# An antibody Fv against a DUF4286 family protein

The binder covers a mostly helical surface of a DUF4286 family protein. One stretch offers small proline, alanine and threonine side chains, while another mixes leucine with charged residues and histidines.

Target sequence: MIIYNETYVVEASAEAEWLQWMRQEHIPAAMATGYFNSHKILEVVDSPNEGVTYCIQYLTDDMTKYYLFRDRHVHHLHTRHHQQFENRYVLFNSIMKTLN

Starting Fv: VH: EVQLVQSGAEVKKPGSSVKVSCKASGYTFSDYVISWVRQAPGQGLEWMGEIFSLLDTEYYAQKFQGRVTITADESTSTAYMELSSLRSEDTAVYYCARAPLFDSGVLDYWGQGTLVTVSS VL: NFMLTQPHSVSESPGKTVTISCTRSSGKIKYNDVQWYQQRPGSAPTTVIYRDSDRPSGVPDRFSGSIDSSSNSASLTISGLKTEDEADYYCQSLAVGSPDEVFGGGTKLTVL

Modelled complex:
């Protein structure tokens, strides 16, 4: 299985607004593309970062589905998110395979 | 000035193949996607597929899977579309069109079109 | 697959406003950006709206696009109609879970 992971470090004062936006707008839009089977929202506990850190992990069974998502949707989704939360977050991402 | 210049009209027999070229100029070829769209006489637009030349990755409409091959030559800034096993219903104008790399559904510049006629 | 349904034709007088609808049969239009293309007779299409409502450079602001989530539709609105606006108009959006880019059936705009 393939995991597309997005790590957000969010300014603490924006946390509640950000989490609501992610649950109501961003994650539904990502899932609506049809390329992922499921997702998880994870809070990173005991983080050394000054803000609050979340991981949003999207699960797919096929690297080709990830490539279509990346090529067709990531820029638009990230642009919409940036317009909403400019200067209040940092985003890192990675693509991973499960080994179990 | 962005330009997409396509090869000339072709007349083909059923069962043969056609390869249409699309020469791009006025921009960095690898920063954009080339899509192929066709239009049968009196009909609407139909997407066929696209190529991300930077990634050497192509995607095809399900209708054309197995019959269409899209390629690109970055050294000449030229994309190609080859359609095999031609039938009379493949008679159409074939367009290439450019899309931004990160908005590949947005076709911002179009070639002039290439008429392909399939008749016996 | 899904369909984008447009009226076959619309007509209106110069100076007036026309709206062309584009209804998506499955998947949510809210999450699948809509583009609009203009095709004059004998010419290649040109983009008049992308990402639901954005205009390319050089497209006049009398062209506007909008989304209605409740009817699962997009609209192209052309105000201050001019005779040069007489053309075929196509909406386009992406399929869910496949690479397909789907065009609507097209709308012939006549300016009387």
């Amino acid at each position: 299985m393939i995991i597309y992971n997005e790590t957000y470090v969010v300014e603490a004062s924006a946390e509640a607004e950000w989490l609501q936006w992610m649950r109501q707008e961003h994650i539904p839009a990502a899932m609506a593309t049809g390329y992922f089977n499921s997702h998880k929202i994870l809070e990173v506990v005991d983080s050394p970062n000054e803000g609050v850190t979340y991981c949003i992990q999207y699960l797919t069974d096929d690297m080709t589905k990830y490539y279509l998502f990346r090529d067709r949707h990531v820029h638009h989704l990230h642009t919409r998110h940036h317009q909403q939360f400019e200067n209040r977050y940092v985003l890192f991402n990675s693509i991973m395979k499960t080994l179990n | 000035e962005v330009q997409l210049v396509q090869s000339g009209a072709e007349v083909k027999k059923p069962g043969s193949s056609v390869k249409v070229s699309c020469k791009a100029s006025g921009y960095t070829f690898s920063d954009y996607v080339i899509s192929w769209v066709r239009q049968a006489p009196g009909q609407g637009l139909e997407w066929m597929g696209e190529i991300f030349s930077l990634l050497d990755t192509e995607y095809y409409a399900q209708k054309f899977q197995g019959r269409v091959t899209i390629t690109a030559d970055e050294s000449t800034s030229t994309a190609y579309m080859e359609l095999s096993s031609l039938r009379s219903e493949d008679t159409a104008v074939y367009y290439c069109a450019r899309a931004p790399l990160f908005d590949s559904g947005v076709l911002d510049y179009w070639g002039q079109g290439t008429l392909v006629t399939v008749s016996s | 697959n899904f369909m984008l349904t447009q009226p076959h034709s619309v007509s209106e007088s110069p100076g007036k406003t026309v709206t062309i609808s584009c209804t998506r049969s499955s998947g949510k239009i809210k999450y699948n950006d809509v583009q609009w293309y203009q095709q004059r007779p004998g010419s290649a299409p040109t983009t008049v709206i992308y990402r639901d409502s954005d205009r390319p450079s050089g497209v006049p602001d009398r062209f506007s696009g909008s989304i209605d989530s409740s009817s699962n539709s997009a609209s192209l609105t052309i105000s201050g109609l001019k005779t040069e606006d007489e053309a075929d108009y196509y909406c386009q959006s992406l399929a869910v879970g496949s690479p397909d880019e789907v065009f609507g059936g097209g709308t012939k705009l006549t300016v009387l």

All structures and binding outcomes here are computed predictions, not measurements. Binder residues are marked heavy or light and numbered sequentially along each chain. Each mutant is built on and compared with the incumbent, the best design so far.

## 1. Light G97N

Light G97, in CDR-L3, shares a backbone-to-backbone hydrogen bond with target T33. Should its replacement by asparagine count as a gain in binding?

No, it is predicted to lose binding. The mutant has no reliable pose to inspect, but the loop may need glycine's backbone freedom.

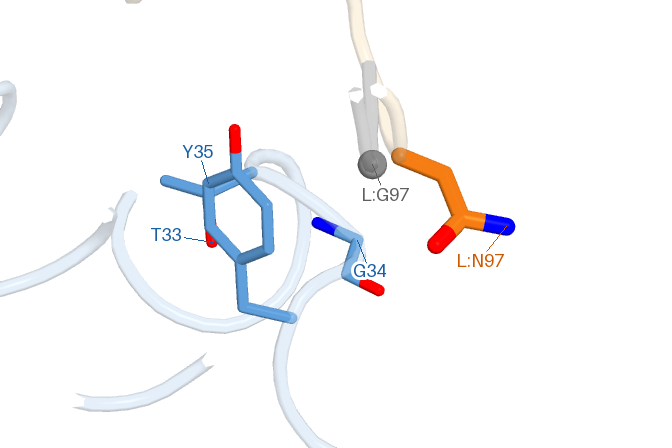
Light G97N beside target T33, G34 and Y35, with the old side chain gray, the new one orange and the target's residues blue. The close-ups each come from a single predicted structure, whose polar contacts are dashed; the text goes by what most predictions agree on, which may be fewer bonds.

## 2. Heavy Y59F + heavy S104F

Heavy Y59 (CDR-H2) rests against target L68 and hydrogen-bonds to target D71, while heavy S104 (CDR-H3) hydrogen-bonds to target R72. With phenylalanine at both, is affinity likely to rise or fall?

Predicted affinity falls sharply, and the binding geometry becomes uncertain. Two hydroxyls vanish and a small residue becomes bulky, so either replacement could be responsible.

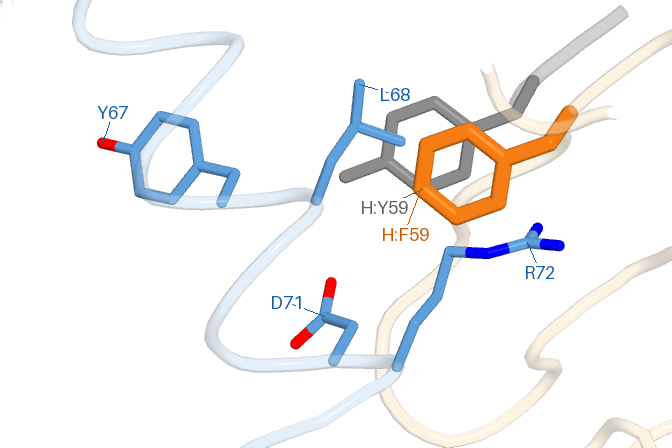
Heavy Y59F with target Y67, L68, D71 and R72.

## 3. Light D100W + light E101D

In CDR-L3, light D100 only grazes target R72, whereas light E101 lies against it and forms a salt bridge. Is it true that these replacements would impair recognition?

True, modelled recognition is severely impaired, and no dependable pose emerges. The shorter acid may reach the arginine poorly, or tryptophan may crowd the loop.

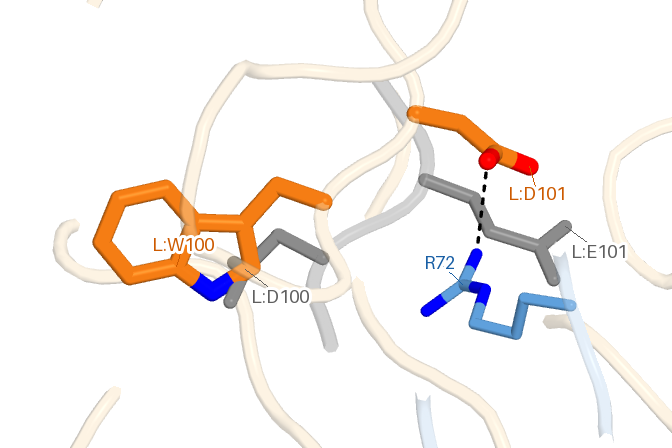
Light D100W + light E101D with target R72.

## 4. Light Y31V + light E101L

Light Y31 (CDR-L1) covers target P28, A29 and A32, and light E101 pairs with target R72. Is a mutant with valine and leucine here at least as good as the incumbent?

Yes, it surpasses it in predicted binding, and both replacements carry forward. Light V31 contacts target A29, A32 and T33, while light L101 lies against target R72 without a salt bridge. Heavy F102 gains contact with target R70, and heavy D103 and S104 gain hydrogen bonds to the backbone of target D71. Leucine may suit arginine's hydrocarbon stem, though this pair alone cannot assign credit.

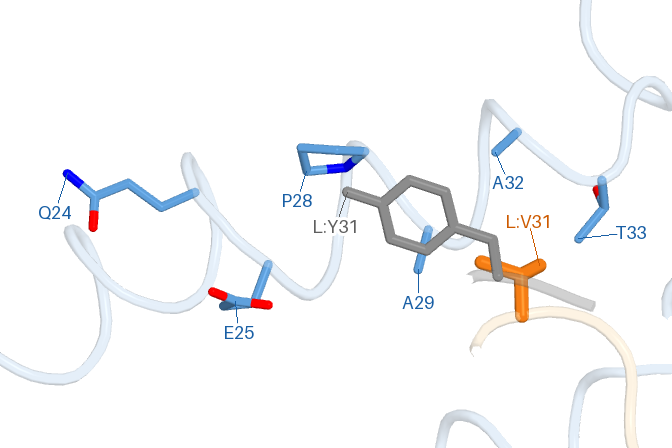
Light Y31V with target P28, A29, A32 and T33.

## 5. Light P99S

Light P99 (CDR-L3) leans on target L68, and its backbone hydrogen-bonds to target R72. Would dropping the serine mutant mean missing a better binder?

No, drop it, since computed binding declines. Serine keeps both contacts, but heavy S104 loses its backbone hydrogen bond to target R72. Proline's rigidity may help organize the loops around that arginine.

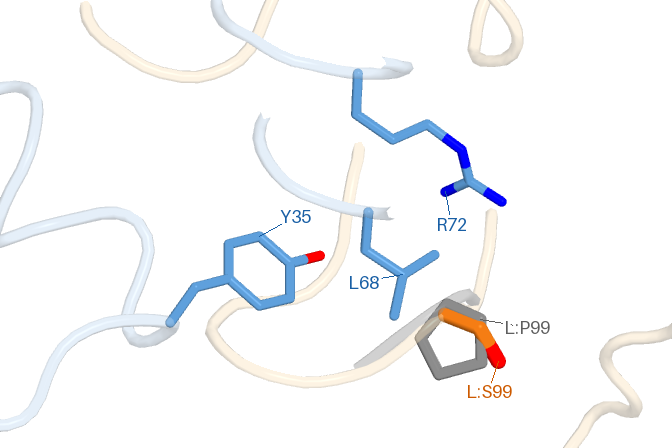
Light P99S with target Y35, L68 and R72.

## 6. Light V96N

Light V96 (CDR-L3) just brushes target A32, T33 and G34. Suppose asparagine were present: would this be a poorer binder?

No, it is predicted to be about as good, and the incumbent stays. Light N96 settles against target T33, and light N32 gains a hydrogen bond to target H73. However, light V31 leaves target T33 and light R51 loses a hydrogen bond to target H75, so the changes may cancel.

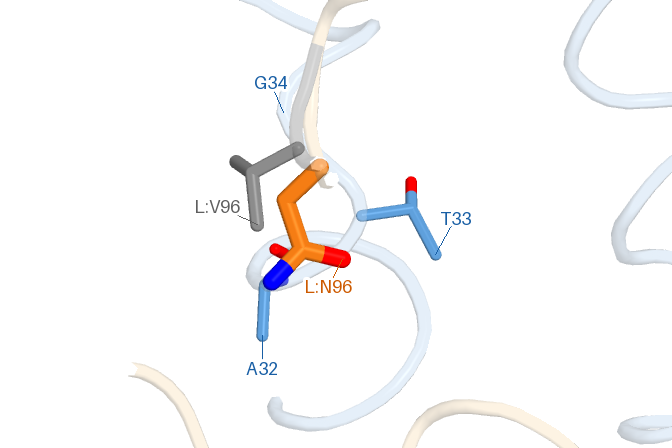
Light V96N with target A32, T33 and G34.

## 7. Heavy F102D + light V31D

Heavy F102 (CDR-H3) contacts target R70, and light V31 sits on target A29, A32 and T33. Does aspartate at both make a gain-of-binding mutant?

No, the predicted effect is neutral, and neither replacement is kept. Heavy D102 only skims target R70, D71 and H75. Light D31 touches target A29 and forms a salt bridge with target R80, which perhaps offsets the lost packing.

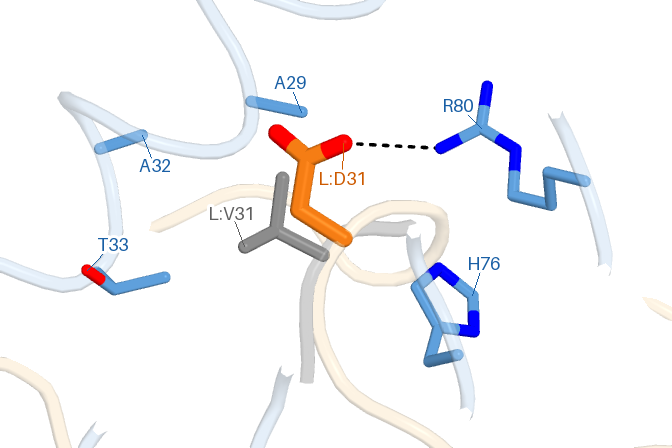
Light V31D with target A29, A32, T33, H76 and R80.

## 8. Light L101A

Light L101 lies against target R72. Is the alanine mutant likely to gain or lose affinity?

It is expected to lose a great deal and cannot be placed reliably on the target. A lone methyl group probably offers the arginine too little surface.

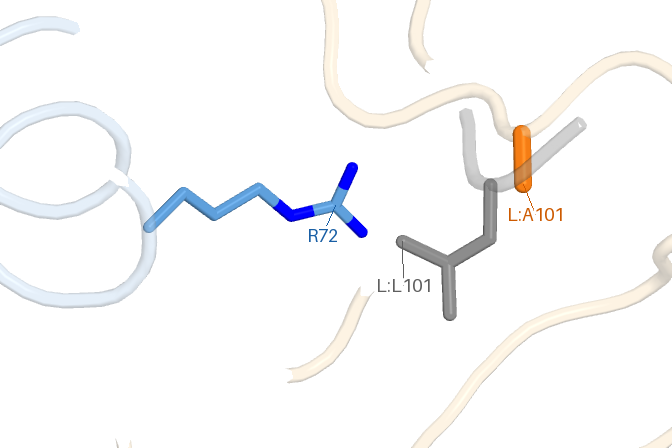
Light L101A with target R72.

## 9. Heavy S104A

Heavy S104 hydrogen-bonds to target D71 and R72 through both its backbone and its hydroxyl. Is it true that alanine would impair recognition?

True, predicted recognition is far worse. The bonds from its backbone survive, but those from the hydroxyl disappear, and light V31 loses contact with target T33. The hydroxyl probably helps anchor CDR-H3.

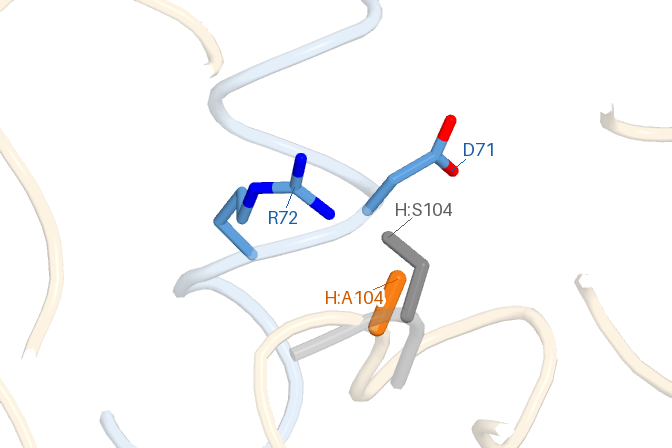
Heavy S104A with target D71 and R72.

## 10. Light V31Y

Light V31 touches target A29, A32 and T33. If the bar is matching the incumbent, does restoring tyrosine clear it?

Yes, it exceeds it in modelled binding and becomes the incumbent. Light Y31 covers target P28, A29 and A32, and light N32 gains a hydrogen bond to target H73. The broad ring seems to suit these small side chains. Light E101L is now the only difference from the start, which points to it as the source of mutant 4's gain.

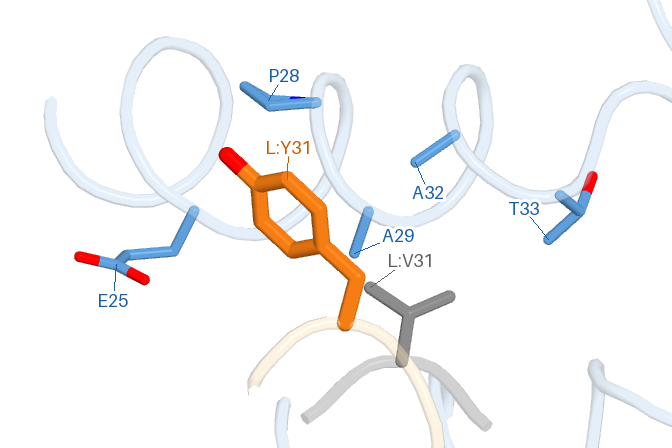
Light V31Y with target E25, P28, A29, A32 and T33.

## 11. Light N32F

Light N32 (CDR-L1) hydrogen-bonds to target H73. Would leaving out the phenylalanine mutant mean missing a better binder?

Yes, keep it: predicted binding improves, making it the incumbent. Light F32 presses against target T33 and H73, and light L101 regains close contact with target R72. A ring spanning both helical stretches appears to be worth more than the hydrogen bond it displaces.

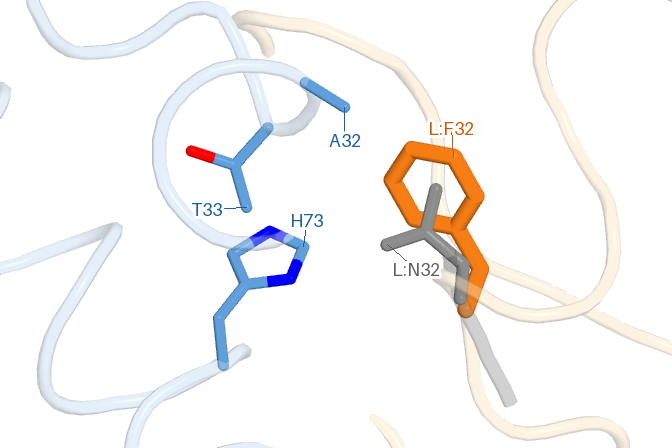
Light N32F with target A32, T33 and H73.

## 12. Heavy L55Y

Heavy L55 (CDR-H2) makes only glancing contact with target R70. Suppose it were tyrosine: would binding suffer?

No, computed binding is about the same, and the incumbent stays. Tyrosine adds a hydrogen bond to target R70, which may do little more than replace bonds to water.

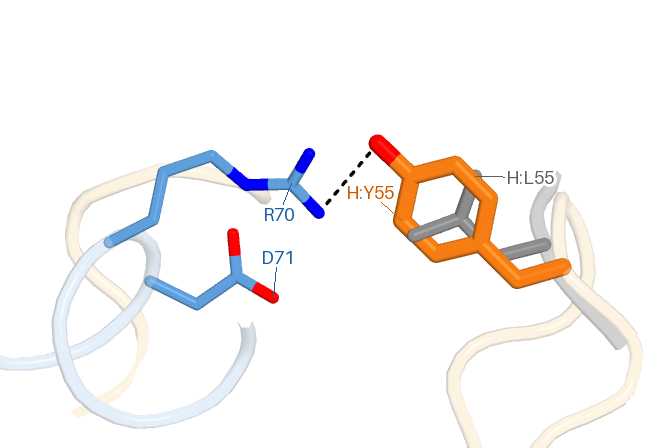
Heavy L55Y with target R70 and D71.

## 13. Light L94R

Light L94 (CDR-L3) nestles against target R72 and H73. Should arginine here be considered a gain in binding?

No, it brings a large predicted loss and leaves no trustworthy pose. A long, positive side chain probably crowds the site and repels target R72.

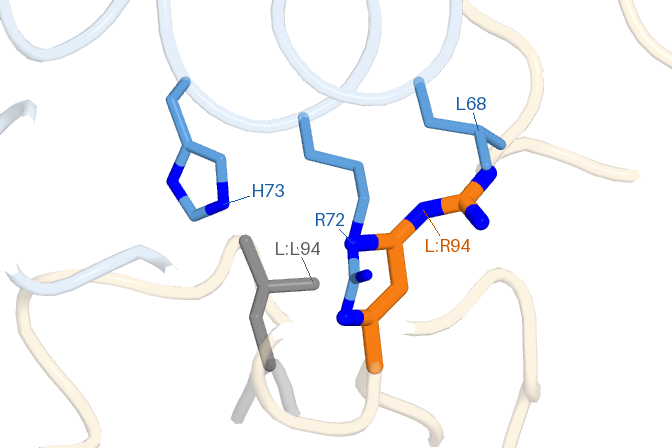
Light L94R with target L68, R72 and H73.

## 14. Heavy Y59W + light P99D

Heavy Y59 and light P99 both touch target L68, and the proline's backbone hydrogen-bonds to target R72. Is this mutant likely to gain or lose affinity?

It is predicted to lose heavily. The contacts do not explain why: the old ones persist, heavy W59 also reaches target T64, and light R51 gains a hydrogen bond to target H75. Losing proline may matter, as in mutant 5, but neither replacement is tested alone.

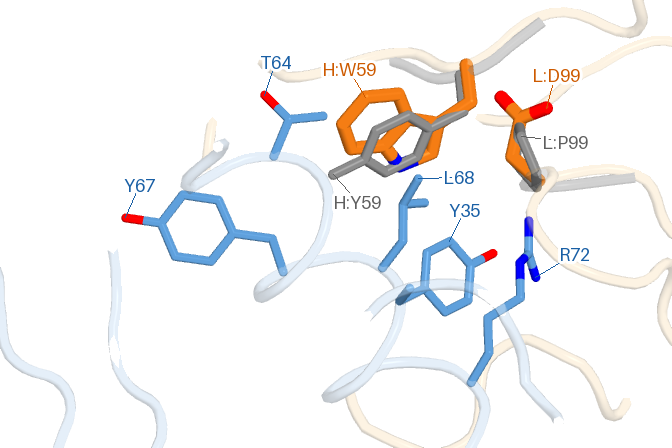
Heavy Y59W + light P99D with target Y35, T64, Y67, L68 and R72.

## 15. Heavy F102L

Heavy F102 rests on target R70. Is it true that leucine would impair recognition?

Not true, modelled recognition stays steady, and the incumbent remains. Leucine makes the same contact, suggesting that an aromatic ring is unnecessary here.

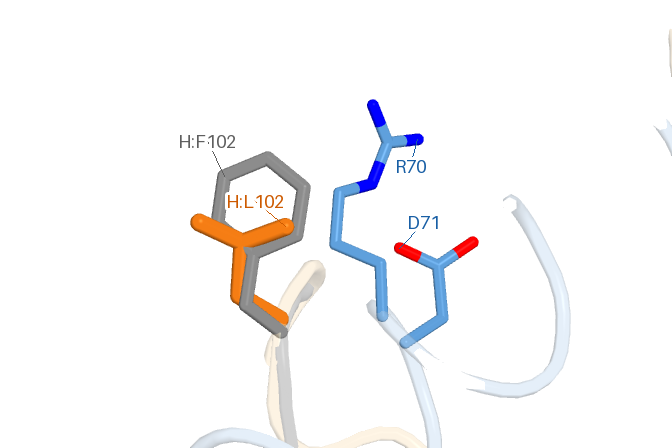
Heavy F102L with target R70 and D71.

## 16. Light L101D

Light L101 flanks target R72. Does the aspartate mutant at least match the incumbent?

No, its predicted binding falls far short. Light D101 scarcely reaches target R72, and heavy S104 loses its backbone hydrogen bond to that arginine. Taken with the glutamate and alanine results, this suggests that nonpolar contact matters more here than opposite charge.

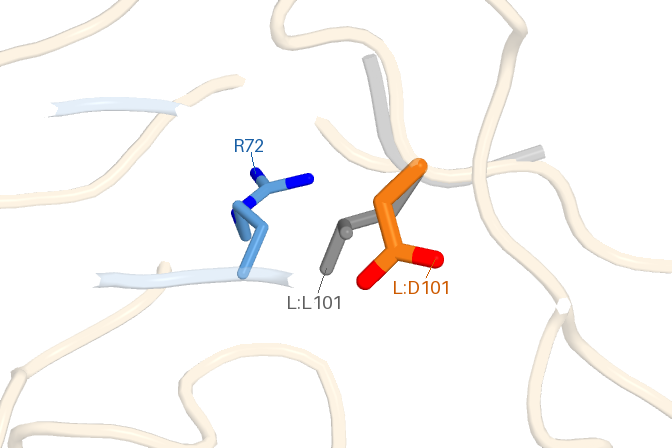
Light L101D with target R72.

## What this target wants from a binder

The best design is mutant 11, which differs from the start by light N32F + light E101L and is predicted to bind far better.

Final Fv: VH: EVQLVQSGAEVKKPGSSVKVSCKASGYTFSDYVISWVRQAPGQGLEWMGEIFSLLDTEYYAQKFQGRVTITADESTSTAYMELSSLRSEDTAVYYCARAPLFDSGVLDYWGQGTLVTVSS VL: NFMLTQPHSVSESPGKTVTISCTRSSGKIKYFDVQWYQQRPGSAPTTVIYRDSDRPSGVPDRFSGSIDSSSNSASLTISGLKTEDEADYYCQSLAVGSPDLVFGGGTKLTVL

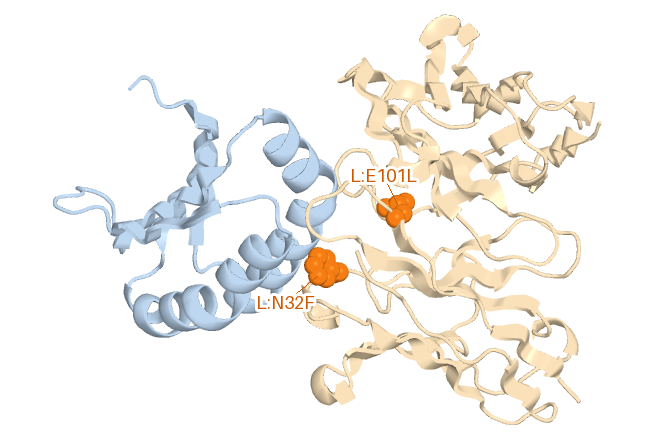
The whole final complex, with the target pale blue, the binder pale orange and the side chains that differ from the start as orange spheres.

The predictions favor an interface built around target R72. Heavy E50 supplies a salt bridge, heavy S104 offers a small hydroxyl that also bonds to target D71, and leucines at light 94 and 101 provide nonpolar packing. In CDR-L1 they favor aromatic rings, with light Y31 over target P28, A29 and A32, and light F32 across target T33 and H73. They also favor keeping light G97 and P99, probably for loop shape.

Heavy 55, heavy 102 and light 96 tolerate the single replacements tried, without predicted benefit. The changes to avoid are removing the heavy S104 hydroxyl, placing arginine at light 94, and putting alanine or aspartate at light 101.